# Side-chain swaps in a nanobody against nuclear transport factor 2

The target is nuclear transport factor 2 from Candida/Metschnikowiaceae: MSVDFNTVATEFCNFYYQQFDNDRSQLGNLYREQSMLTFETSQLQGSKDIVEKLAGLPFAKVAHRISTLDAQPASPQGDILVMVTGELLIDEEQNAQRYSQVFHLIPDGSSYYVFNDIFRLNYS

The starting nanobody, numbered sequentially along the chain rather than by an antibody scheme: EVQLQASGGGLVQAGGSLRLSCAASRSLSDIKGMGWYRQAPGKQRELVASIYSEHFIFYPDSVKGRFAISRDNAENTVYLQMNSLKPEDTAVYYCNTRDRDDRNFWGQGTQVTVSS

A model of the two together, with the target as the first chain:
Amino acid sequence: MSVDFNTVATEFCNFYYQQFDNDRSQLGNLYREQSMLTFETSQLQGSKDIVEKLAGLPFAKVAHRISTLDAQPASPQGDILVMVTGELLIDEEQNAQRYSQVFHLIPDGSSYYVFNDIFRLNYS
Amino acid sequence: EVQLQASGGGLVQAGGSLRLSCAASRSLSDIKGMGWYRQAPGKQRELVASIYSEHFIFYPDSVKGRFAISRDNAENTVYLQMNSLKPEDTAVYYCNTRDRDDRNFWGQGTQVTVSS
């Protein structure tokens, strides 16, 4: 198996953020019952609780813009660690908020799922 | 700039199938992903399939299991296979792509009409 983890990570992030920004209530298929999300101070486990958190965030519109993306193999098993820094435009706000996010992607058939997801707004 | 040519629409009876094609004027390697949207009269345009790679494909529940998106990089073409069509699938279908700068490009659309 000769998978380019940089290519997969780039494709995943473009896919994830497009789906997130379009309809984050539909993200459930990207997570599993063992998946964990840390969103700021909240820690959640399982696809249902993770999607409920994301769908319940207090904004109607969001746009992610990636500034940097780094990827490495997370283990010899083909999973991928992805580090993103970027900007969020929320609703009609003029100023973007900066964020960092880490994804841990595990192969699942012909695709990947998110096993770990850590999101942090960057405060100076 | 990317120009998109959508084709393959038509009239079909409920339960039938159609295959839509969307040919891009430039290499698919210059884009992030491609999708198919549809818009019925008086309704908002909705996403029905997207493909970012063979690893990352999305379908909403309304078409999951009935529609299949694929792409052919050698032909710069994306396909939407639509099976088990229902009258509710009647709409103009548009293909869309985003380039590496997140600019959206839309095809002109192709009419799909599903009769009962």

All structures and binding effects described here are computed, and none has been measured.

1. N104D increases predicted affinity. This CDR3 position makes no lasting contact with the target as either Asn or Asp. The added negative charge might influence the arginine-containing loop around it, but the contacts do not explain the gain. Asp104 is kept, and this design becomes the reference.

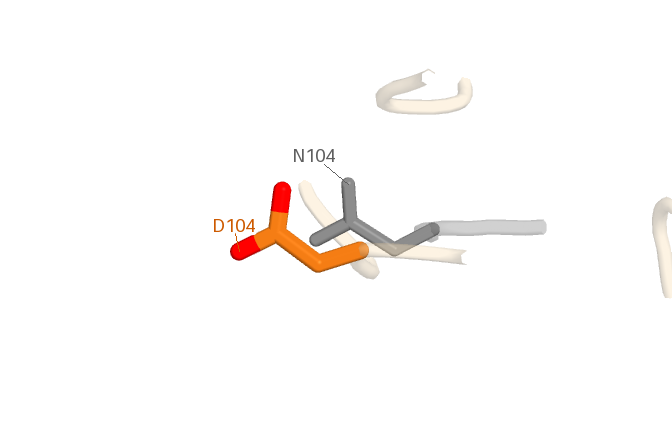
N104D, with no target residue near enough to draw; close-ups show the old side chain in gray, the new one in orange and target residues in blue. Each close-up shows one of several predicted models, with close polar atoms joined by dashes; the description keeps to bonds found in a majority of the models.

2. With R98Y the modelled interaction gets weaker. Arg98, in CDR3, hydrogen-bonds to the target's Gln18, whereas the tyrosine only rests against that residue. A stiff, neutral ring is probably a poor substitute for a long, flexible, charged side chain beside this amide. Arg98 stays.

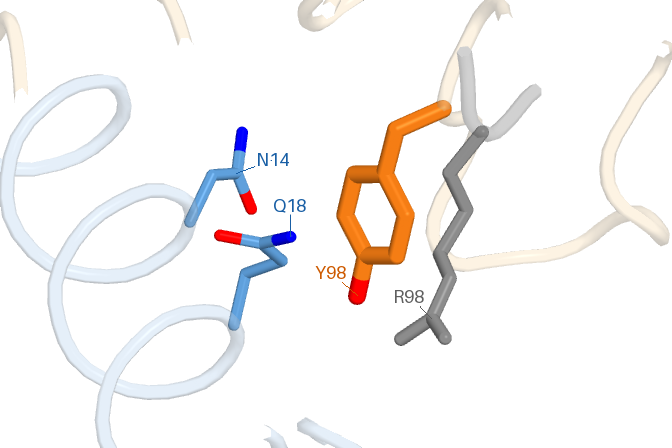
R98Y beside the target's Asn14 and Gln18.

3. R100Y ranks better. Arg100 in CDR3 has no stable partner on the target, and the tyrosine just grazes the target's Asn14. The binder's Arg98 also loses its hydrogen bond to Gln18, so that bond is evidently dispensable. The slight new contact seems too little to account for the gain. Tyr100 joins the reference.

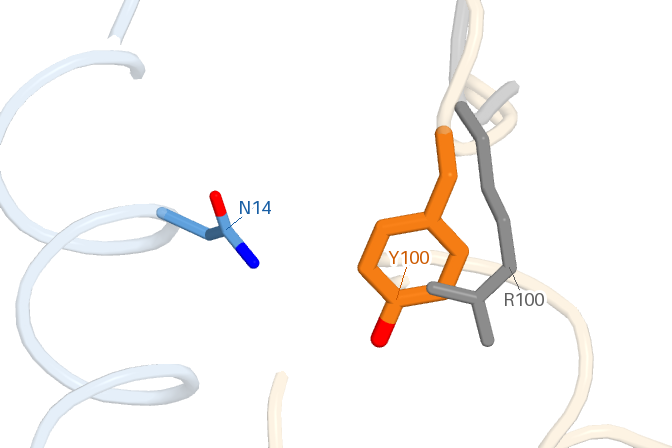
R100Y next to the target's Asn14.

4. S50P sharply decreases predicted affinity. Ser50, at the base of CDR2, lightly touches the target's Phe15 and Gln18, and with proline the complex cannot be modelled reliably. Proline removes a backbone NH and restricts the chain, so it may distort the strand that supports CDR2. The swap is dropped.

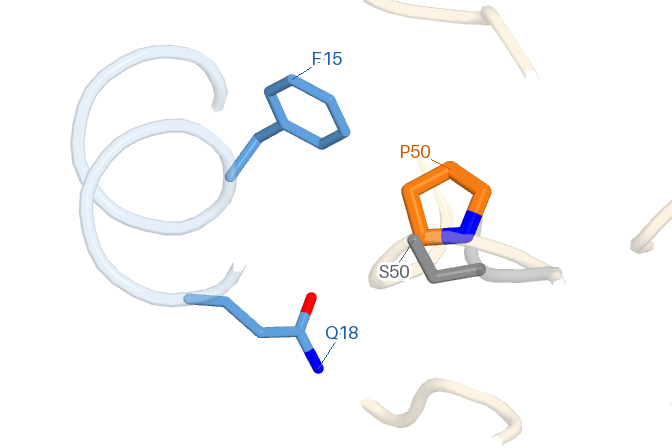
S50P with the target's Phe15 and Gln18.

5. F56W ranks far worse. Phe56 in CDR2 nestles among the target's Val8, Glu11, Phe12, Phe15 and Tyr112, a largely hydrophobic pocket. Tryptophan yields no trustworthy binding arrangement, which suggests that the pocket takes a phenyl ring but lacks room for an indole. Phe56 is retained.

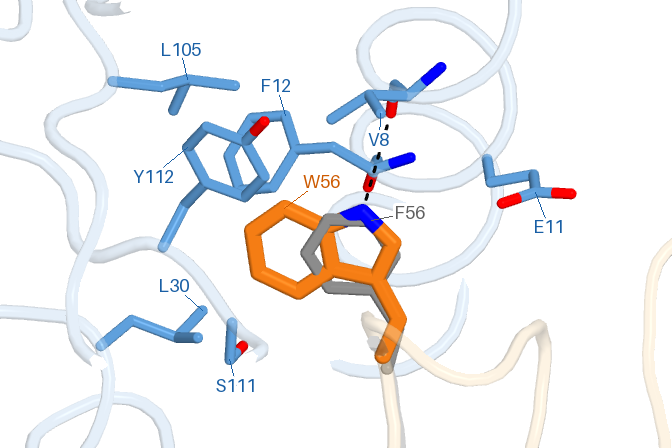
F56W among target residues including Val8, Glu11, Phe12 and Tyr112.

6. Y52R makes the modelled interaction much weaker. Tyr52, also in CDR2, lies against the target's Asn14, Phe15 and Gln18, while the arginine design has no dependable placement. A charged group probably sits badly in a space partly walled by Phe15. The reference is unchanged.

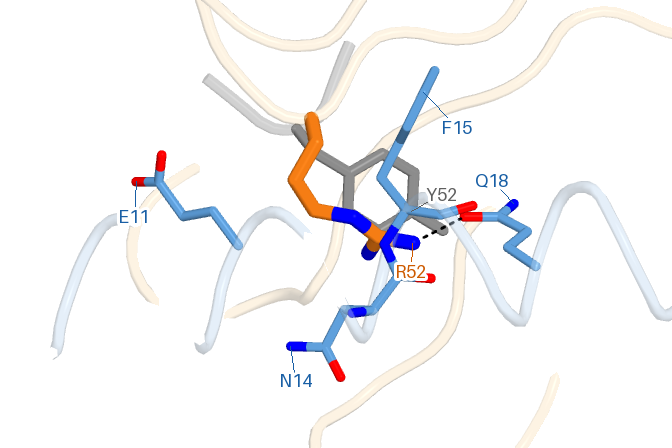
Y52R facing the target's Glu11, Asn14, Phe15 and Gln18.

7. I57W leaves predicted affinity about the same. Ile57 in CDR2 only brushes the target's Phe15; tryptophan leans on the target's Ser110, and the nanobody shifts. Its framework gains hydrogen bonds from Tyr37 to the target's Gln19 and from the Arg45 backbone to Gln26, and its Leu47 meets Phe15. In exchange, the binder's Tyr52 leaves Gln18, Ser53 stops packing against Glu11, and His55 loses its bond to the Ser110 backbone. Gains and losses appear to cancel, and Ile57 stays.

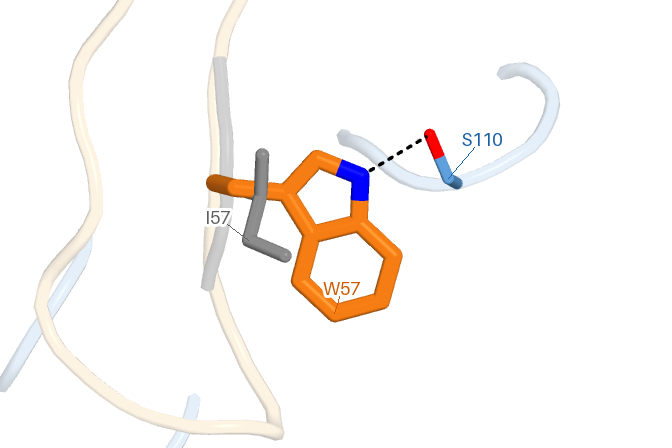
I57W by the target's Ser110, with the old binder laid onto the new pose.

8. For F58H, predicted affinity decreases steeply. Phe58 in CDR2 covers the target's Phe15, Gln19 and Gln26. Histidine keeps the first two contacts but no longer reaches Gln26. The smaller, more polar ring is probably also a poorer partner for Phe15, so Phe58 remains.

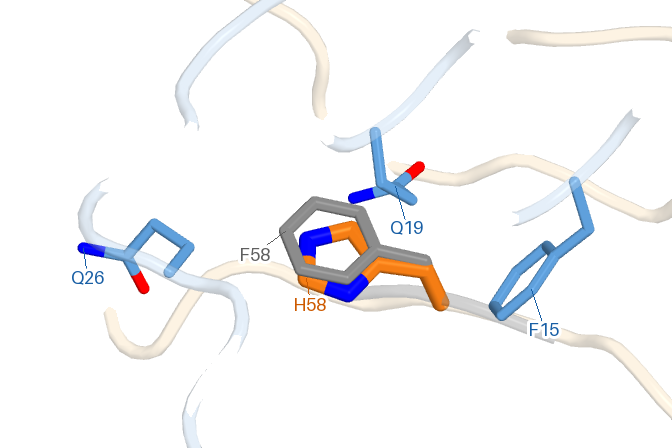
F58H against the target's Phe15, Gln19 and Gln26.

9. Y100A ranks worse. Alanine gives up the tyrosine's glancing contact with the target's Asn14. Since both arginine and alanine fare worse here, the ring itself seems to contribute, perhaps by shaping CDR3. Tyr100 is kept.

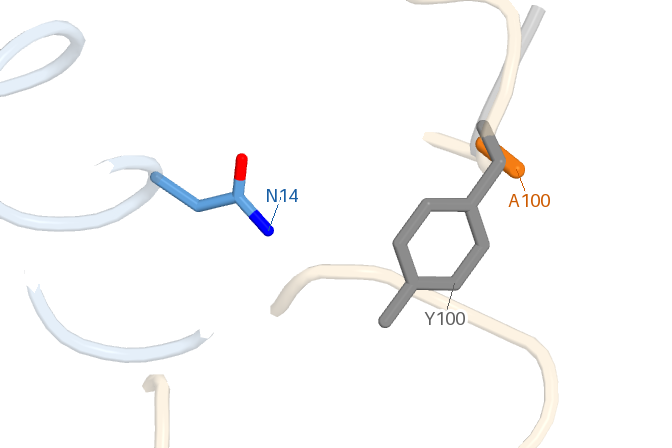
Y100A near the target's Asn14.

10. With Y52M the modelled interaction gets much stronger. Methionine keeps the tyrosine's contacts with the target's Asn14 and Phe15 and trades Gln18 for Glu11. The nanobody shifts, gaining hydrogen bonds from its Lys32 to Asn14, from Tyr37 to Gln19 and from the Arg45 backbone to Gln26. Its Ser53 no longer packs against Glu11, and His55 gives up its bonds to the target's Ser110 and Ser111. Methionine is slimmer than tyrosine and, unlike arginine, nonpolar, which may let the binder settle more closely. This design becomes the reference.

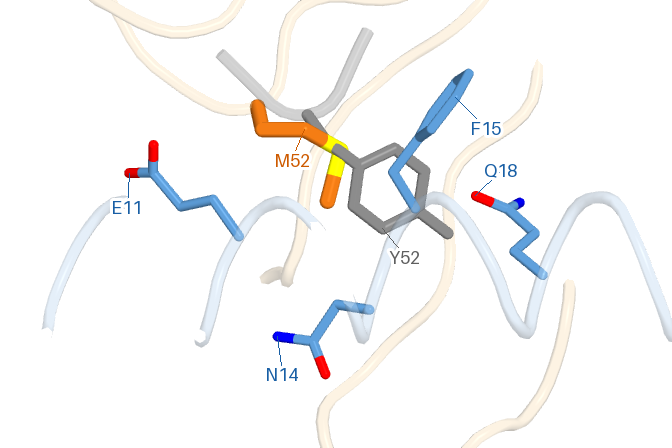
Y52M with the target's Glu11, Asn14, Phe15 and Gln18.

11. F58R greatly decreases predicted affinity. In the shifted arrangement, the binder's Phe58 sits among the target's Phe15, Asn29, Leu30 and Ser111. Arginine leaves no credible model of the complex. Taken with the histidine result, this suggests a site that needs a nonpolar ring, and Phe58 stays.

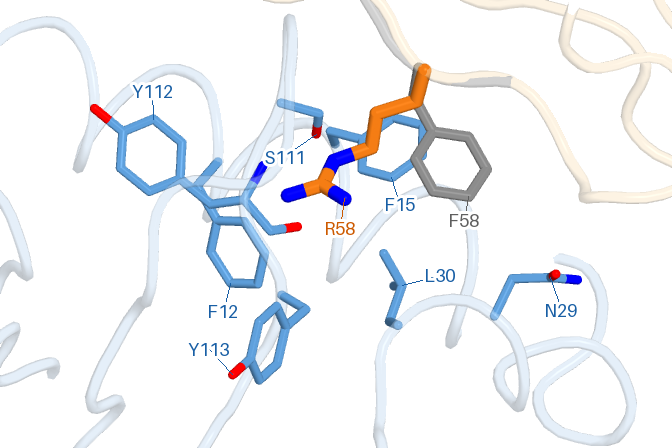
F58R laid onto the earlier design's pose, among target residues including Phe15, Asn29, Leu30 and Ser111.

12. I57A ranks far worse. The binder's Ile57 now hydrogen-bonds through its backbone to the target's Ser110, including a main-chain pairing. Alanine could in principle do the same, yet the model finds no reliable way to seat it. A bulky hydrophobic side chain may hold this stretch of CDR2 in shape, consistent with tryptophan being tolerated earlier. The swap is discarded.

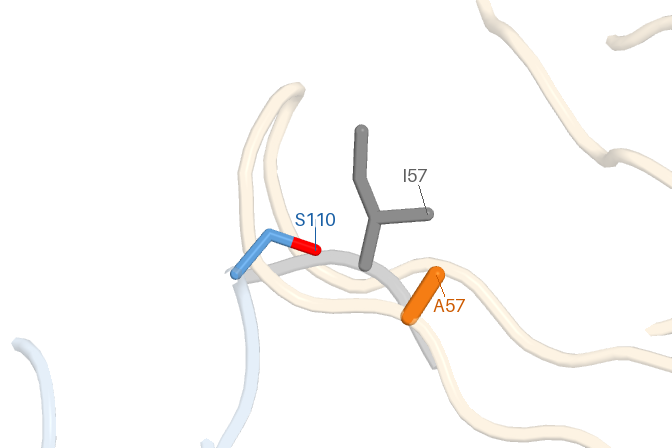
I57A beside the target's Ser110.

13. I57E also makes the modelled interaction much weaker. Glutamate preserves the main-chain pairing with the target's Ser110, while the other backbone bond moves to Ser111. The binder's Phe56 gains Ser111 and a backbone bond to Glu11 but loses the target's Tyr112, and Phe58 loses Ser111. A charge at position 57 seems to unsettle the two flanking rings, so Ile57 is retained.

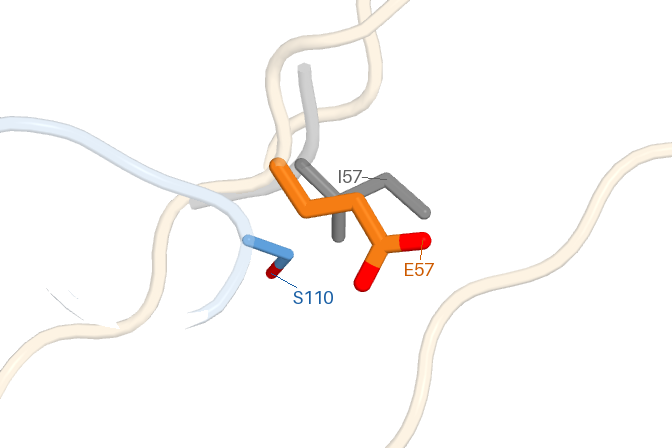
I57E at the target's Ser110.

14. D104N, a return to the starting residue, decreases predicted affinity. In the current reference, the binder's Asp104 hydrogen-bonds to the target's Gln18, whereas asparagine bonds to Asn22. The binder's Tyr37 also engages Asn22 and Leu47 meets Gln19, but Phe56 loses Tyr112 and Ile57 loses its backbone bonds to Ser110. The carboxylate may help hold the interface in register, although it was already favored before it made any contact. Asp104 stays.

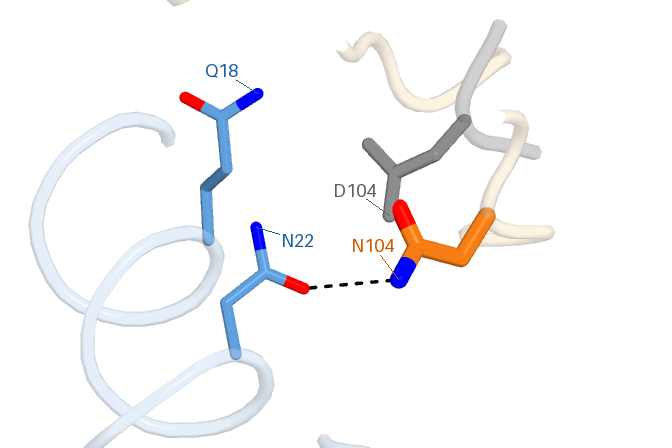
D104N with the target's Gln18 and Asn22.

15. S50P, tried on the current reference, ranks far worse. The binder's Ser50 now sits firmly against the target's Phe15, and proline again gives no dependable complex. The same result in both arrangements points to a backbone problem, and serine is kept.

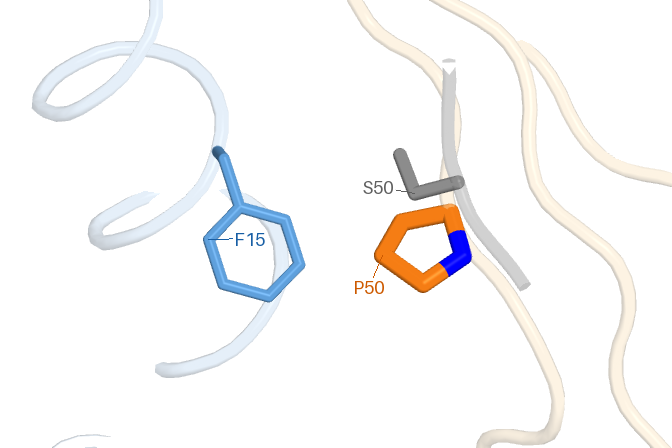
S50P next to the target's Phe15.

16. R98N brings a large decrease in predicted affinity. The binder's Arg98 lies along the target's Gln18, which the shorter asparagine hardly reaches. The nanobody shifts, recovering the older Ser53 and His55 contacts and losing the Lys32, Tyr37 and Arg45 bonds that came with Met52. With tyrosine also disfavored, arginine's flexible reach or its charge probably matters. Arg98 remains.

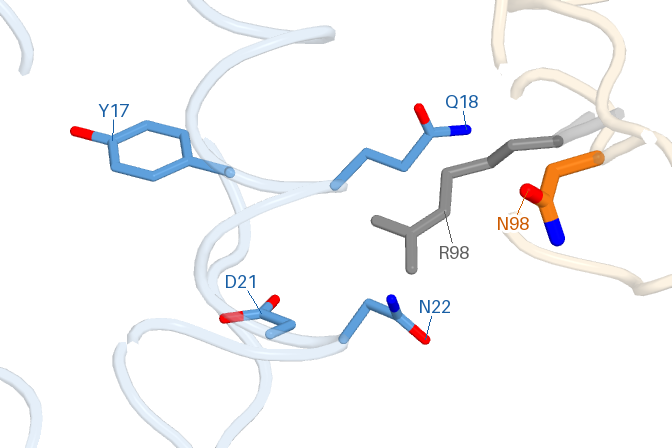
R98N near the target's Tyr17, Gln18, Asp21 and Asn22.

17. With D102S the modelled interaction gets much weaker. Asp102 in CDR3 only skims the target's His64, and serine makes no lasting contact. So small a change in contacts does not explain the loss, though the aspartate may help organize the loop. The swap is not kept.

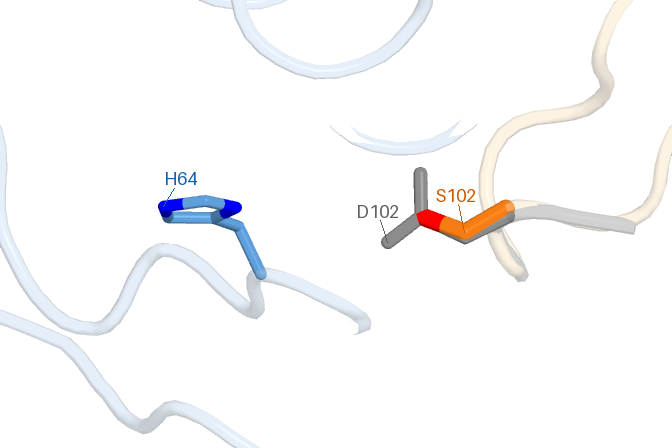
D102S by the target's His64.

The best design is design 10, which carries Y52M/R100Y/N104D, ranks far better than the start and has a confidently modelled interface: EVQLQASGGGLVQAGGSLRLSCAASRSLSDIKGMGWYRQAPGKQRELVASIMSEHFIFYPDSVKGRFAISRDNAENTVYLQMNSLKPEDTAVYYCNTRDYDDRDFWGQGTQVTVSS

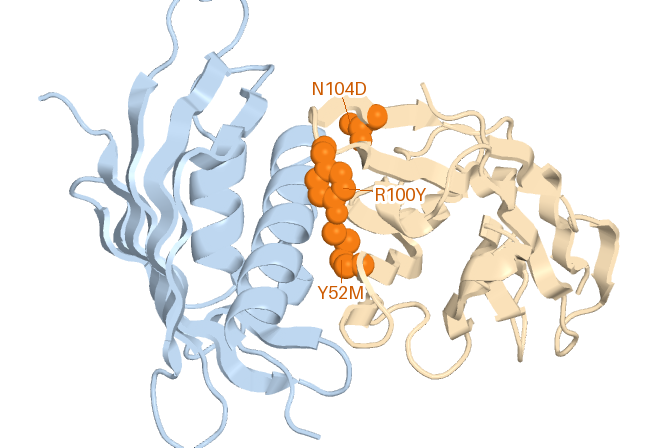
The final complex, with the target in pale blue, the binder in pale orange and the side chains that differ from the start as orange spheres.

The predictions favor a binder that covers the target's Phe15 and its surroundings with closely fitting nonpolar side chains. CDR2 carries this core: Phe56 against the target's Glu11, Phe12, Phe15 and Tyr112, Phe58 against Phe15 and Leu30, and a slim, flexible Met52 across Glu11, Asn14 and Phe15. The binder's Leu47 and Ser50 complete the cover, and position 57 prefers a bulky hydrophobic residue, with its backbone paired to the target's Ser110.

Around the core, the models favor polar partners for the target's amides: Lys32 for Asn14, Tyr37 for Gln19, the Arg45 backbone for Gln26, and Asn96 and Asp104 for Gln18, with the long Arg98 alongside. Of these, only positions 98 and 104 were varied. The binder's Tyr100 and Asp102 are also preferred, despite making little contact. The predictions argue against proline at 50, arginine at 52, a larger ring at 56, a tiny or acidic residue at 57, polar or charged residues at 58, and tyrosine or asparagine at 98.